A binder for this site has to make a stable interface out of a largely polar surface. The target, a sugar diacid recognition domain-containing protein from Gammaproteobacteria, offers a helix studded with both kinds of charge, a neighbouring loop and a few hydrophobic side chains. Burying a polar group strips away its water, so the binder must offer it something in return.

The target sequence is MSVYLLDEKLAQKIVERTMDIINCNINIMDAKGRIIASGDLNRVGEIHDGALLALSQGRTVDIDKAVIHSLHGVRPGINLPLKLDGKIIGVIGLTGDPTSLKEFGKLVCMTAEMMLE

The starting binder is a nanobody: QVQLQQSGGGLVQAGGSLRLSCAASGRNASIYSIGWFRQAPGKEREFVGGIKGVDGSTTYADSVRGRFTISRDDAKATVYLQMNSLKPEDTAVYYCATASGVRSRFRVELMDIWGQGTQVTVSS

Here is the predicted structure of the unmutated complex.
């Protein structure tokens, strides 16, 4: 049984292609919450608190303006677990208003999961 | 913020070769994709070729394919443009560039971080 690792090169390709289509920043985080791909290359290597929440809760986490002051290193956005074979292997984060990003986030997450299979 | 420093260039006879360098500095400089562009007198800036930071894959404009080669030294965060079989129509100011926002394609209008430019003159 091959184990699908969240490859940094593939993750960055996903970010690049997705950002040709949508106007928000995209981050991909590994299972430890570290940004491994980003539309903002300066952020690669940082730990993302929103991703840590999504990993610990096992579900999509919305970060709005009201909660951002209590989190380190995050901007408003939506963080969706990436799943492969039922296991969470990382997180996709979209920066922006969580309400307006919800459907885009689901589509981006599904697309990323399909590319990992 | 990533900064680009160019070197190389000069005067060469048709059929000759030159190598241009583009050194990137700043946080994570080695993972940025670098594109080469050129601007001949009286013309708009045009794409020449580029190299992706993530996997080192290269693309070239049709006018230079087979004559120009792009390579990268990851340790120095430096991208090279090897120009062979130069023609007078290759005469231009050459620029390296990247984008602060990641993009899958090298388009002039998407580049917002530019090197200072270097003159290449090919005499007949």
């Amino acid at each position: 049984m091959s184990v699908y690792l969240l490859d940094e090169k593939l993750a960055q390709k996903i970010v690049e292609r997705t950002m040709d289509i949508i106007n928000c920043n995209i981050n991909i985080m590994d299972a430890k919450g570290r940004i491994i791909a980003s539309g903002d290359l300066n952020r690669v290597g940082e730990i993302h608190d929103g991703a840590l929440l999504a990993l610990s809760q096992g579900r999509t986490v919305d970060i709005d303006k009201a909660v951002i002051h209590s989190l380190h290193g995050v901007r408003p956005g939506i963080n969706l677990p990436l799943k492969l074979d039922g296991k969470i292997i990382g997180v996709i984060g979209l920066t922006g208003d969580p309400t307006s990003l919800k459907e885009f986030g689901k589509l981006v997450c599904m697309t990323a999961e399909m590319m990992l299979e | 913020q990533v900064q680009l420093q160019q070197s190389g260039g000069g005067l060469v006879q048709a059929g000759g070769s030159l190598r241009l360098s583009c050194a990137a500095s700043g946080r994570n400089a080695s993972i940025y994709s670098i594109g080469w562009f050129r601007q001949a007198p009286g013309k708009e800036r045009e794409f020449v070729g580029g190299i992706k930071g993530v996997d080192g894959s290269t693309t070239y404009a049709d006018s230079v394919r087979g004559r120009f080669t792009i390579s990268r030294d990851d340790a120095k965060a430096t991208v090279y443009l090897q120009m062979n079989s130069l023609k007078p129509e290759d005469t231009a100011v050459y620029y390296c560039a990247t984008a602060s926002g990641v993009r899958s394609r090298f388009r002039v209008e998407l580049m917002d971080i530019w090197g200072q430019g270097t003159q290449v003159t090919v005499s007949s």

Nothing here is measured in an experiment, and every structure and outcome is a computer prediction. Each mutant is built on the best design so far, called the reference, and compared with it.

At the start, the binder's CDR1 loop hydrogen-bonds to target backbone through R27 and N28, while its I31 and Y32 rest on target L41. CDR2 meets the helix through K52, V54 and D55. In CDR3, V102 spans target E16, G39 and L41, and S104 hydrogen-bonds to target D20.

V54->I comes out behind in the prediction. The valine lies against target K9 and Q12, whereas the isoleucine mutant cannot be placed reliably. Isoleucine adds just one carbon, which suggests little spare room against the helix.

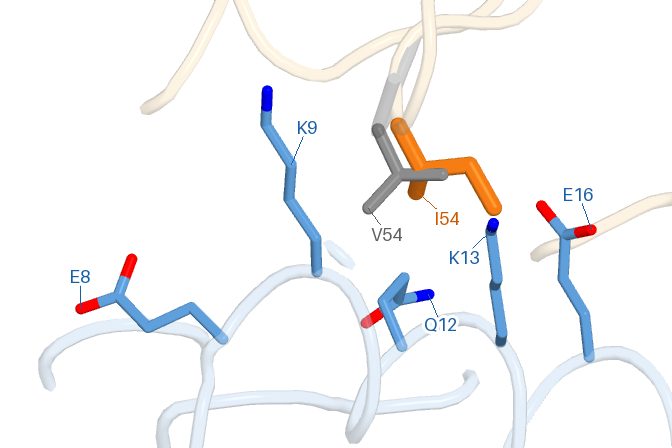
V54->I beside target K9, Q12 and K13, with the old side chain gray, the new one orange and target residues blue. The close-ups each come from a single predicted structure, whose polar contacts are dashed; only those that persist from model to model count as bonds in the text.

N28->G + K52->R is predicted to weaken binding greatly. In the reference, N28 bonds to the backbone of target L41 and V44, and K52 forms a salt bridge with target E16. The mutant has no dependable binding geometry, and either swap could be responsible.

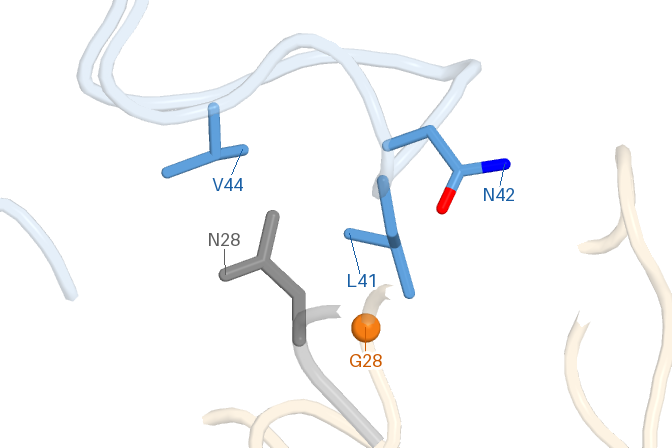
N28->G laid onto the earlier pose, near target L41, N42 and V44.

With I31->Y + S100->E, the prediction falls far behind. I31 covers target L41 and V44, while S100 only grazes target G39. An aromatic ring or a new charge might fit poorly there, but the mutant's placement is too uncertain to tell.

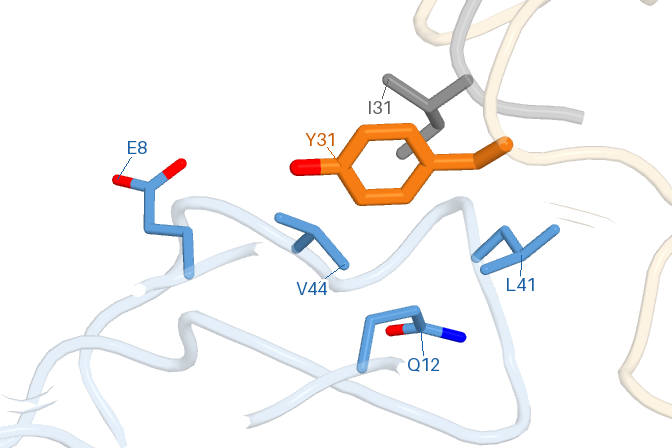
I31->Y among target E8, Q12, L41 and V44.

I31->F + L110->D comes out far behind, with no convincing predicted complex. Binder L110 has no consistent target partner, so suspicion falls on the ring replacing I31 over target L41 and V44. Still, aspartate at 110 could disturb the nanobody itself.

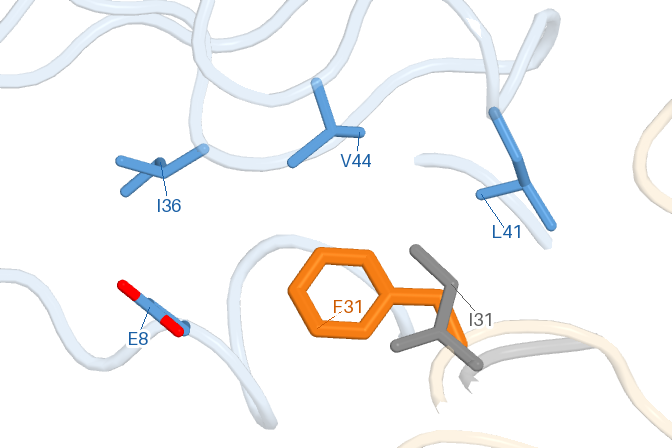
I31->F near target I36, L41 and V44.

S100->G sharply weakens predicted binding and leaves the binder's position unresolved. The serine's faint contact with target G39 does not explain this. Glycine frees the backbone, so the serine may be helping CDR3 hold its shape.

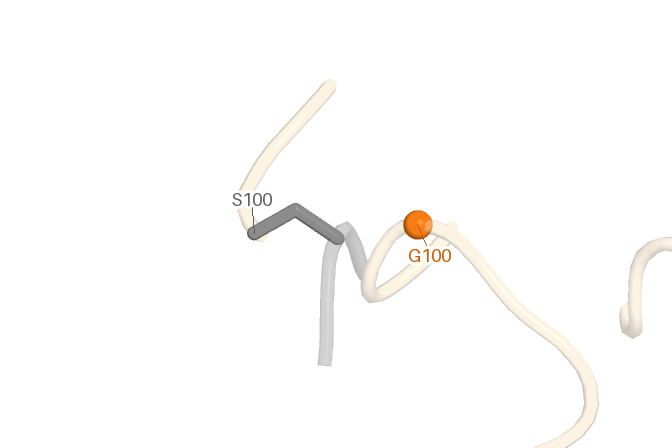
S100->G laid onto the earlier pose, with no target residue close enough to draw.

V54->I + V102->Y trails the reference in the prediction. V102 sits against target E16, G39 and L41 and shares a backbone hydrogen bond with that glycine, but the tyrosine's contacts cannot be established. Since V54->I already loses alone, this says little about tyrosine.

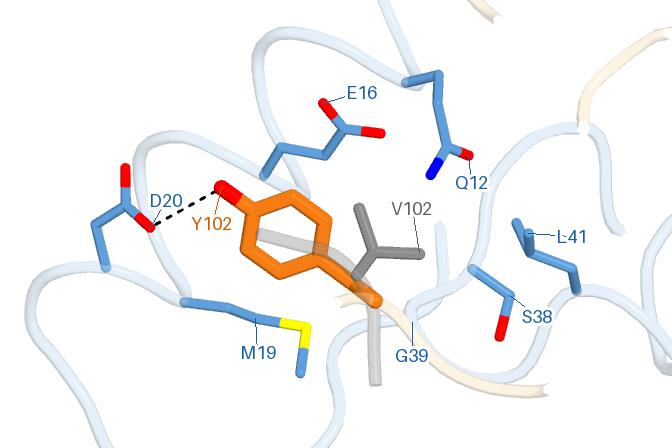
V102->Y with target E16, M19, G39 and L41.

For D55->N, the prediction is much weaker binding. The aspartate touches target K9 and K13, forming a salt bridge with the latter, and the mutant finds no secure fit. Asparagine has nearly the same shape without the charge, so the charge is probably what matters.

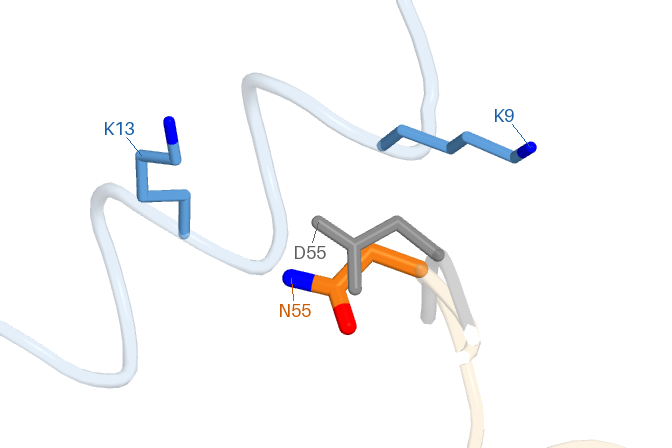
D55->N beside target K9 and K13.

V54->D lands far behind in the prediction. Valine's packing against target K9 and Q12 gives way to an uncertain arrangement. Nearby lysines might seem to invite an acid, but their stems are hydrocarbon, and both swaps at 54 suggest a preference for a small nonpolar group.

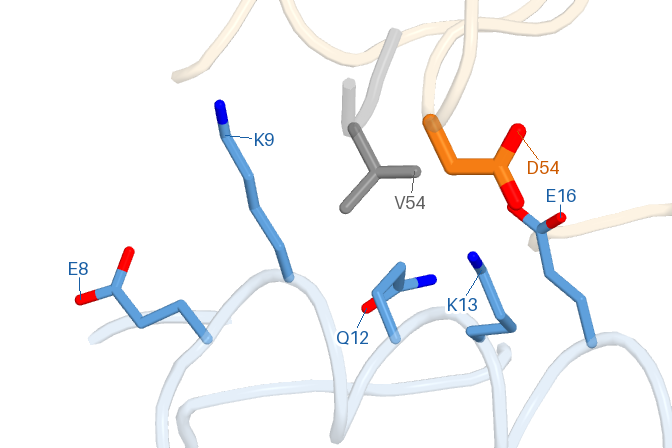
V54->D among target E8, K9, Q12, K13 and E16.

R27->W + V102->T is predicted to weaken binding severely, with no clear docking position. Tryptophan is a poor substitute for arginine's hydrogen bonds to the backbone of target N42 and V44. Threonine brings a hydroxyl to where valine meets target L41. Either could be costly.

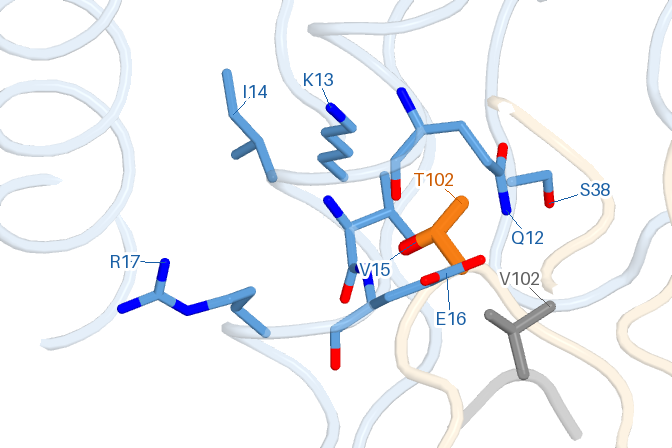
V102->T laid onto the earlier pose, near target Q12, E16 and S38.

Y32->S + K52->R comes out far behind in the prediction. One swap removes the ring lying on target L41, and the other reshapes the charge paired with target E16. The resulting complex is unreliable, and the two effects cannot be separated.

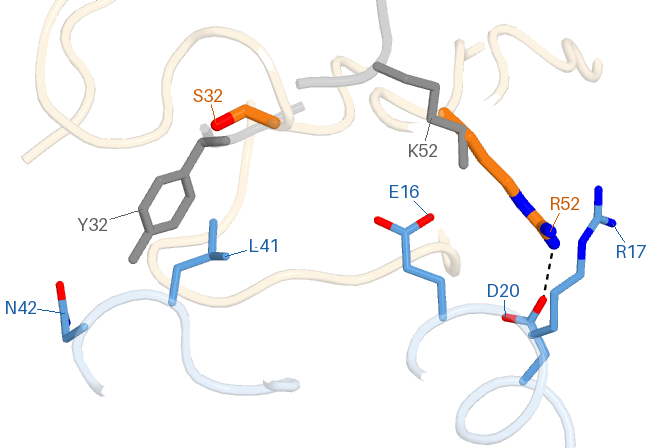
Y32->S + K52->R with target E16, D20, L41 and N42.

R27->G brings a large loss in predicted binding, and the mutant has no well-defined placement. Glycine removes the side chain that leans on target N42 and reaches the backbone of target N42 and V44. That arginine plausibly anchors CDR1, though added flexibility may hurt too.

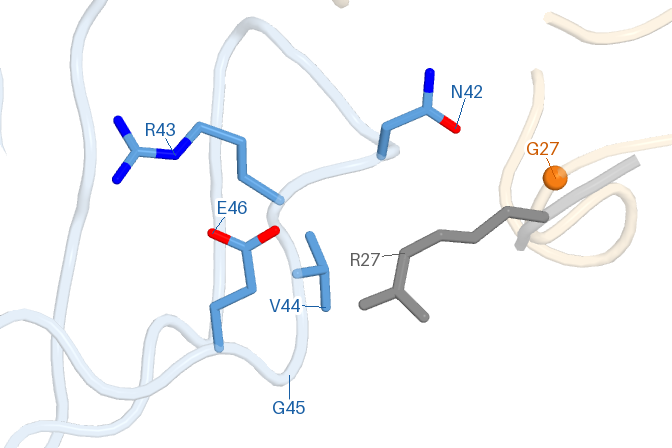
R27->G laid onto the earlier pose, beside target N42, R43 and V44.

G101->E is predicted to strengthen binding greatly, and this mutant becomes the reference. Glycine only brushes target G39, whereas glutamate packs against target M19. Binder R103 now also rests on that methionine and hydrogen-bonds to its backbone, while V102 loses touch with target L41. No salt bridge to the target appears for E101. The gain more likely comes from its carbon stem covering methionine, and perhaps from a less flexible loop that positions R103.

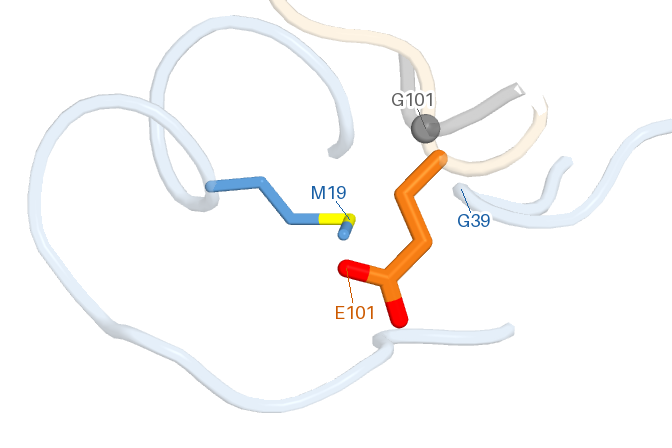
G101->E with target M19 and G39.

N28->S + R103->Q comes out behind this reference in the prediction. S28 bonds to target E8 in place of the L41 and V44 backbone, and Q103 gives up arginine's hold on target M19. Other contacts shift too: R27 loses its bond to target N42, and binder R72 approaches the like charge of target K9. Neither swap can be singled out.

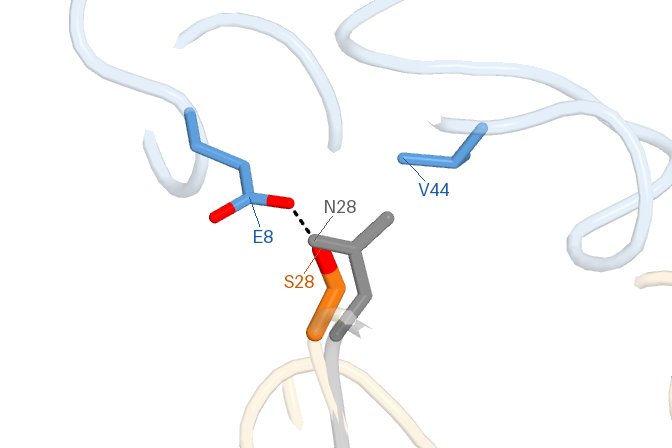
N28->S near target E8 and V44, with the old binder laid onto the new pose.

S100->Q + V102->N markedly weakens predicted binding. Q100 remains at the fringe of the interface, while N102 keeps valine's contacts, touches target L41 and adds hydrogen bonds to target Q12 and the S38 backbone. The contacts do not explain the loss. Possibly the new bonds fail to repay the cost of burying an amide, or glutamine distorts the loop.

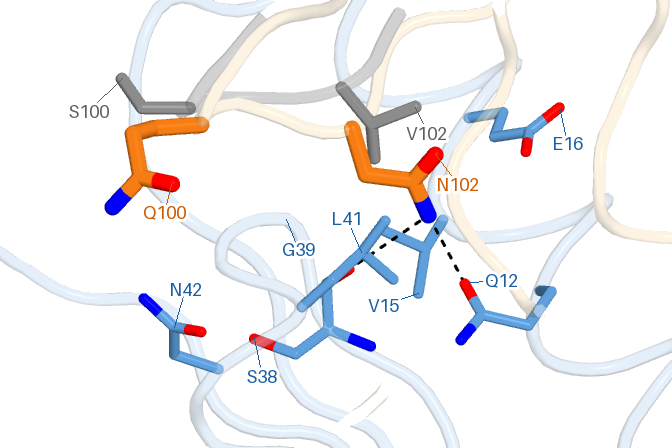
S100->Q + V102->N among target Q12, E16, S38, G39 and L41.

The prediction puts R27->F + S104->T far behind, without a trustworthy complex. Phenylalanine cannot donate arginine's hydrogen bonds to target N42 and V44. Threonine keeps the hydroxyl that serine offers target D20, but its methyl might crowd target E16 and R17. Losing arginine could be enough, judging by R27->G.

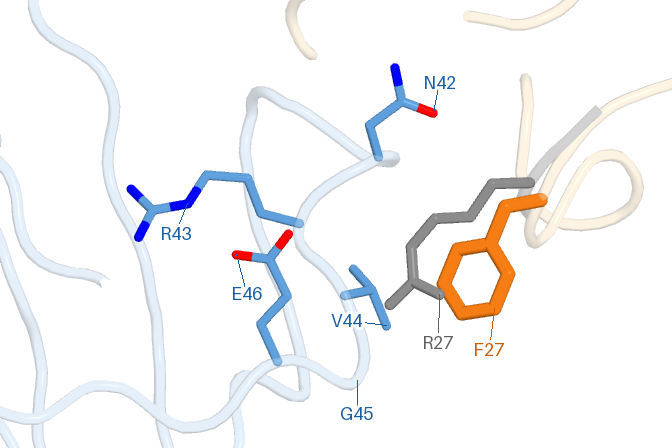
R27->F laid onto the earlier pose, beside target N42, R43 and V44.

D55->A + S100->N is predicted to bind much more weakly. Alanine abandons the salt bridge with target K13. N100 gains a backbone bond to target L41 and contact with target N42, but binder R27 and N28 lose bonds to that same stretch. New contacts for one loop can come with losses in another.

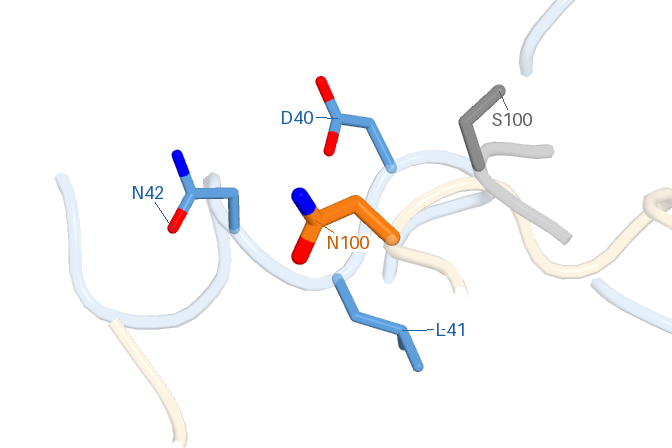
S100->N beside target D40, L41 and N42.

I31->R + K52->R comes out ahead in the prediction, and both swaps join E101 in the reference. R31 keeps contact with target L41 but not V44, and R52 gives up the salt bridge to target E16. Binder R27 and N28 also release the target V44 backbone. In exchange, N28 packs against target L41 and bonds to target N42, and V54 reaches target E16. This resettling may account for the gain, though neither swap is tested alone. K52->R also appears in two heavy losers, so its value remains open.

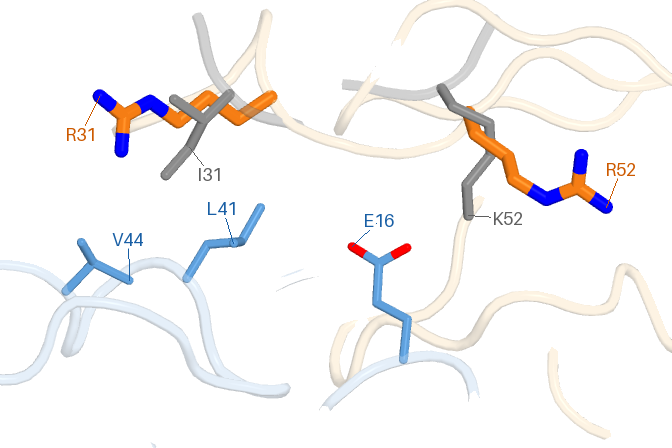
I31->R + K52->R with target E16, L41 and V44.

V102->L + L110->N is predicted to strengthen binding, and both swaps are kept. Leucine retains the contacts valine makes in this reference, lying against target E16 and L41 with a backbone bond to target G39. Binder R103 gains contact with target D20, while V54 loses target E16. Position 110 has no lasting target contact before or after, so fuller packing by leucine is the likelier explanation, although an indirect effect of N110 is possible.

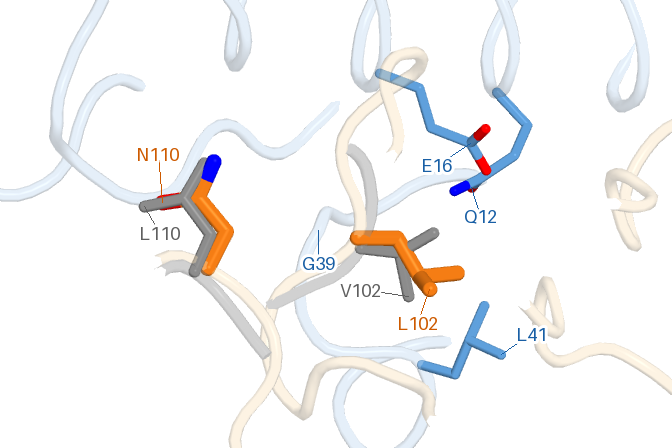
V102->L + L110->N with target Q12, E16, G39 and L41.

The best design overall therefore carries I31->R + K52->R + G101->E + V102->L + L110->N. It comes out far ahead of the start, with a confidently predicted interface.

Its sequence is QVQLQQSGGGLVQAGGSLRLSCAASGRNASRYSIGWFRQAPGKEREFVGGIRGVDGSTTYADSVRGRFTISRDDAKATVYLQMNSLKPEDTAVYYCATASELRSRFRVENMDIWGQGTQVTVSS

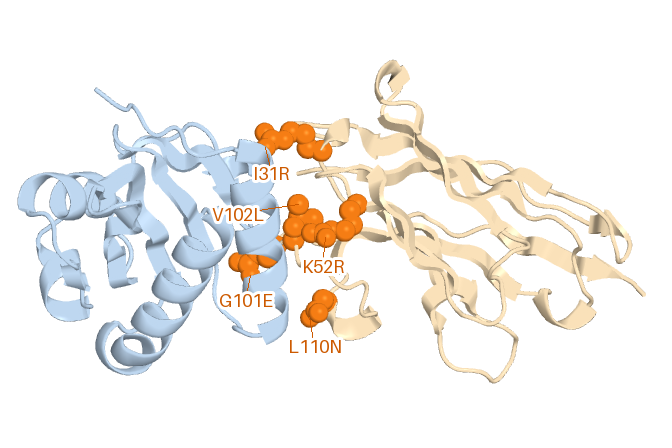
The final complex, with the target pale blue, the binder pale orange and side chains that differ from the start as orange spheres.

Against this target, the predictions favor a binder that holds both the helix and the stretch around target L41. Along the helix, they favor a compact nonpolar valine at binder position 54 and a negative charge at 55 facing target K13. In CDR3, they favor E101 and R103 against target M19, with E101 the one gain traced to a single swap. A nonpolar residue at 102, leucine in the best design, spans target E16 and L41, while the backbones of binder S104 and R105 bond to target D20. In CDR1, the favored arrangement has R27 and N28 hydrogen-bonding to target backbone, with R31 and Y32 covering target L41. The salt bridge from binder position 52 is dispensable in this setting.

The predictions argue against neutralizing binder D55, putting isoleucine or an acid at 54, removing R27, or replacing S100, however idle that serine looks. Aromatic rings at 31 and polar residues at 102 also fare poorly, but that warning is less certain because each is tried only alongside another swap.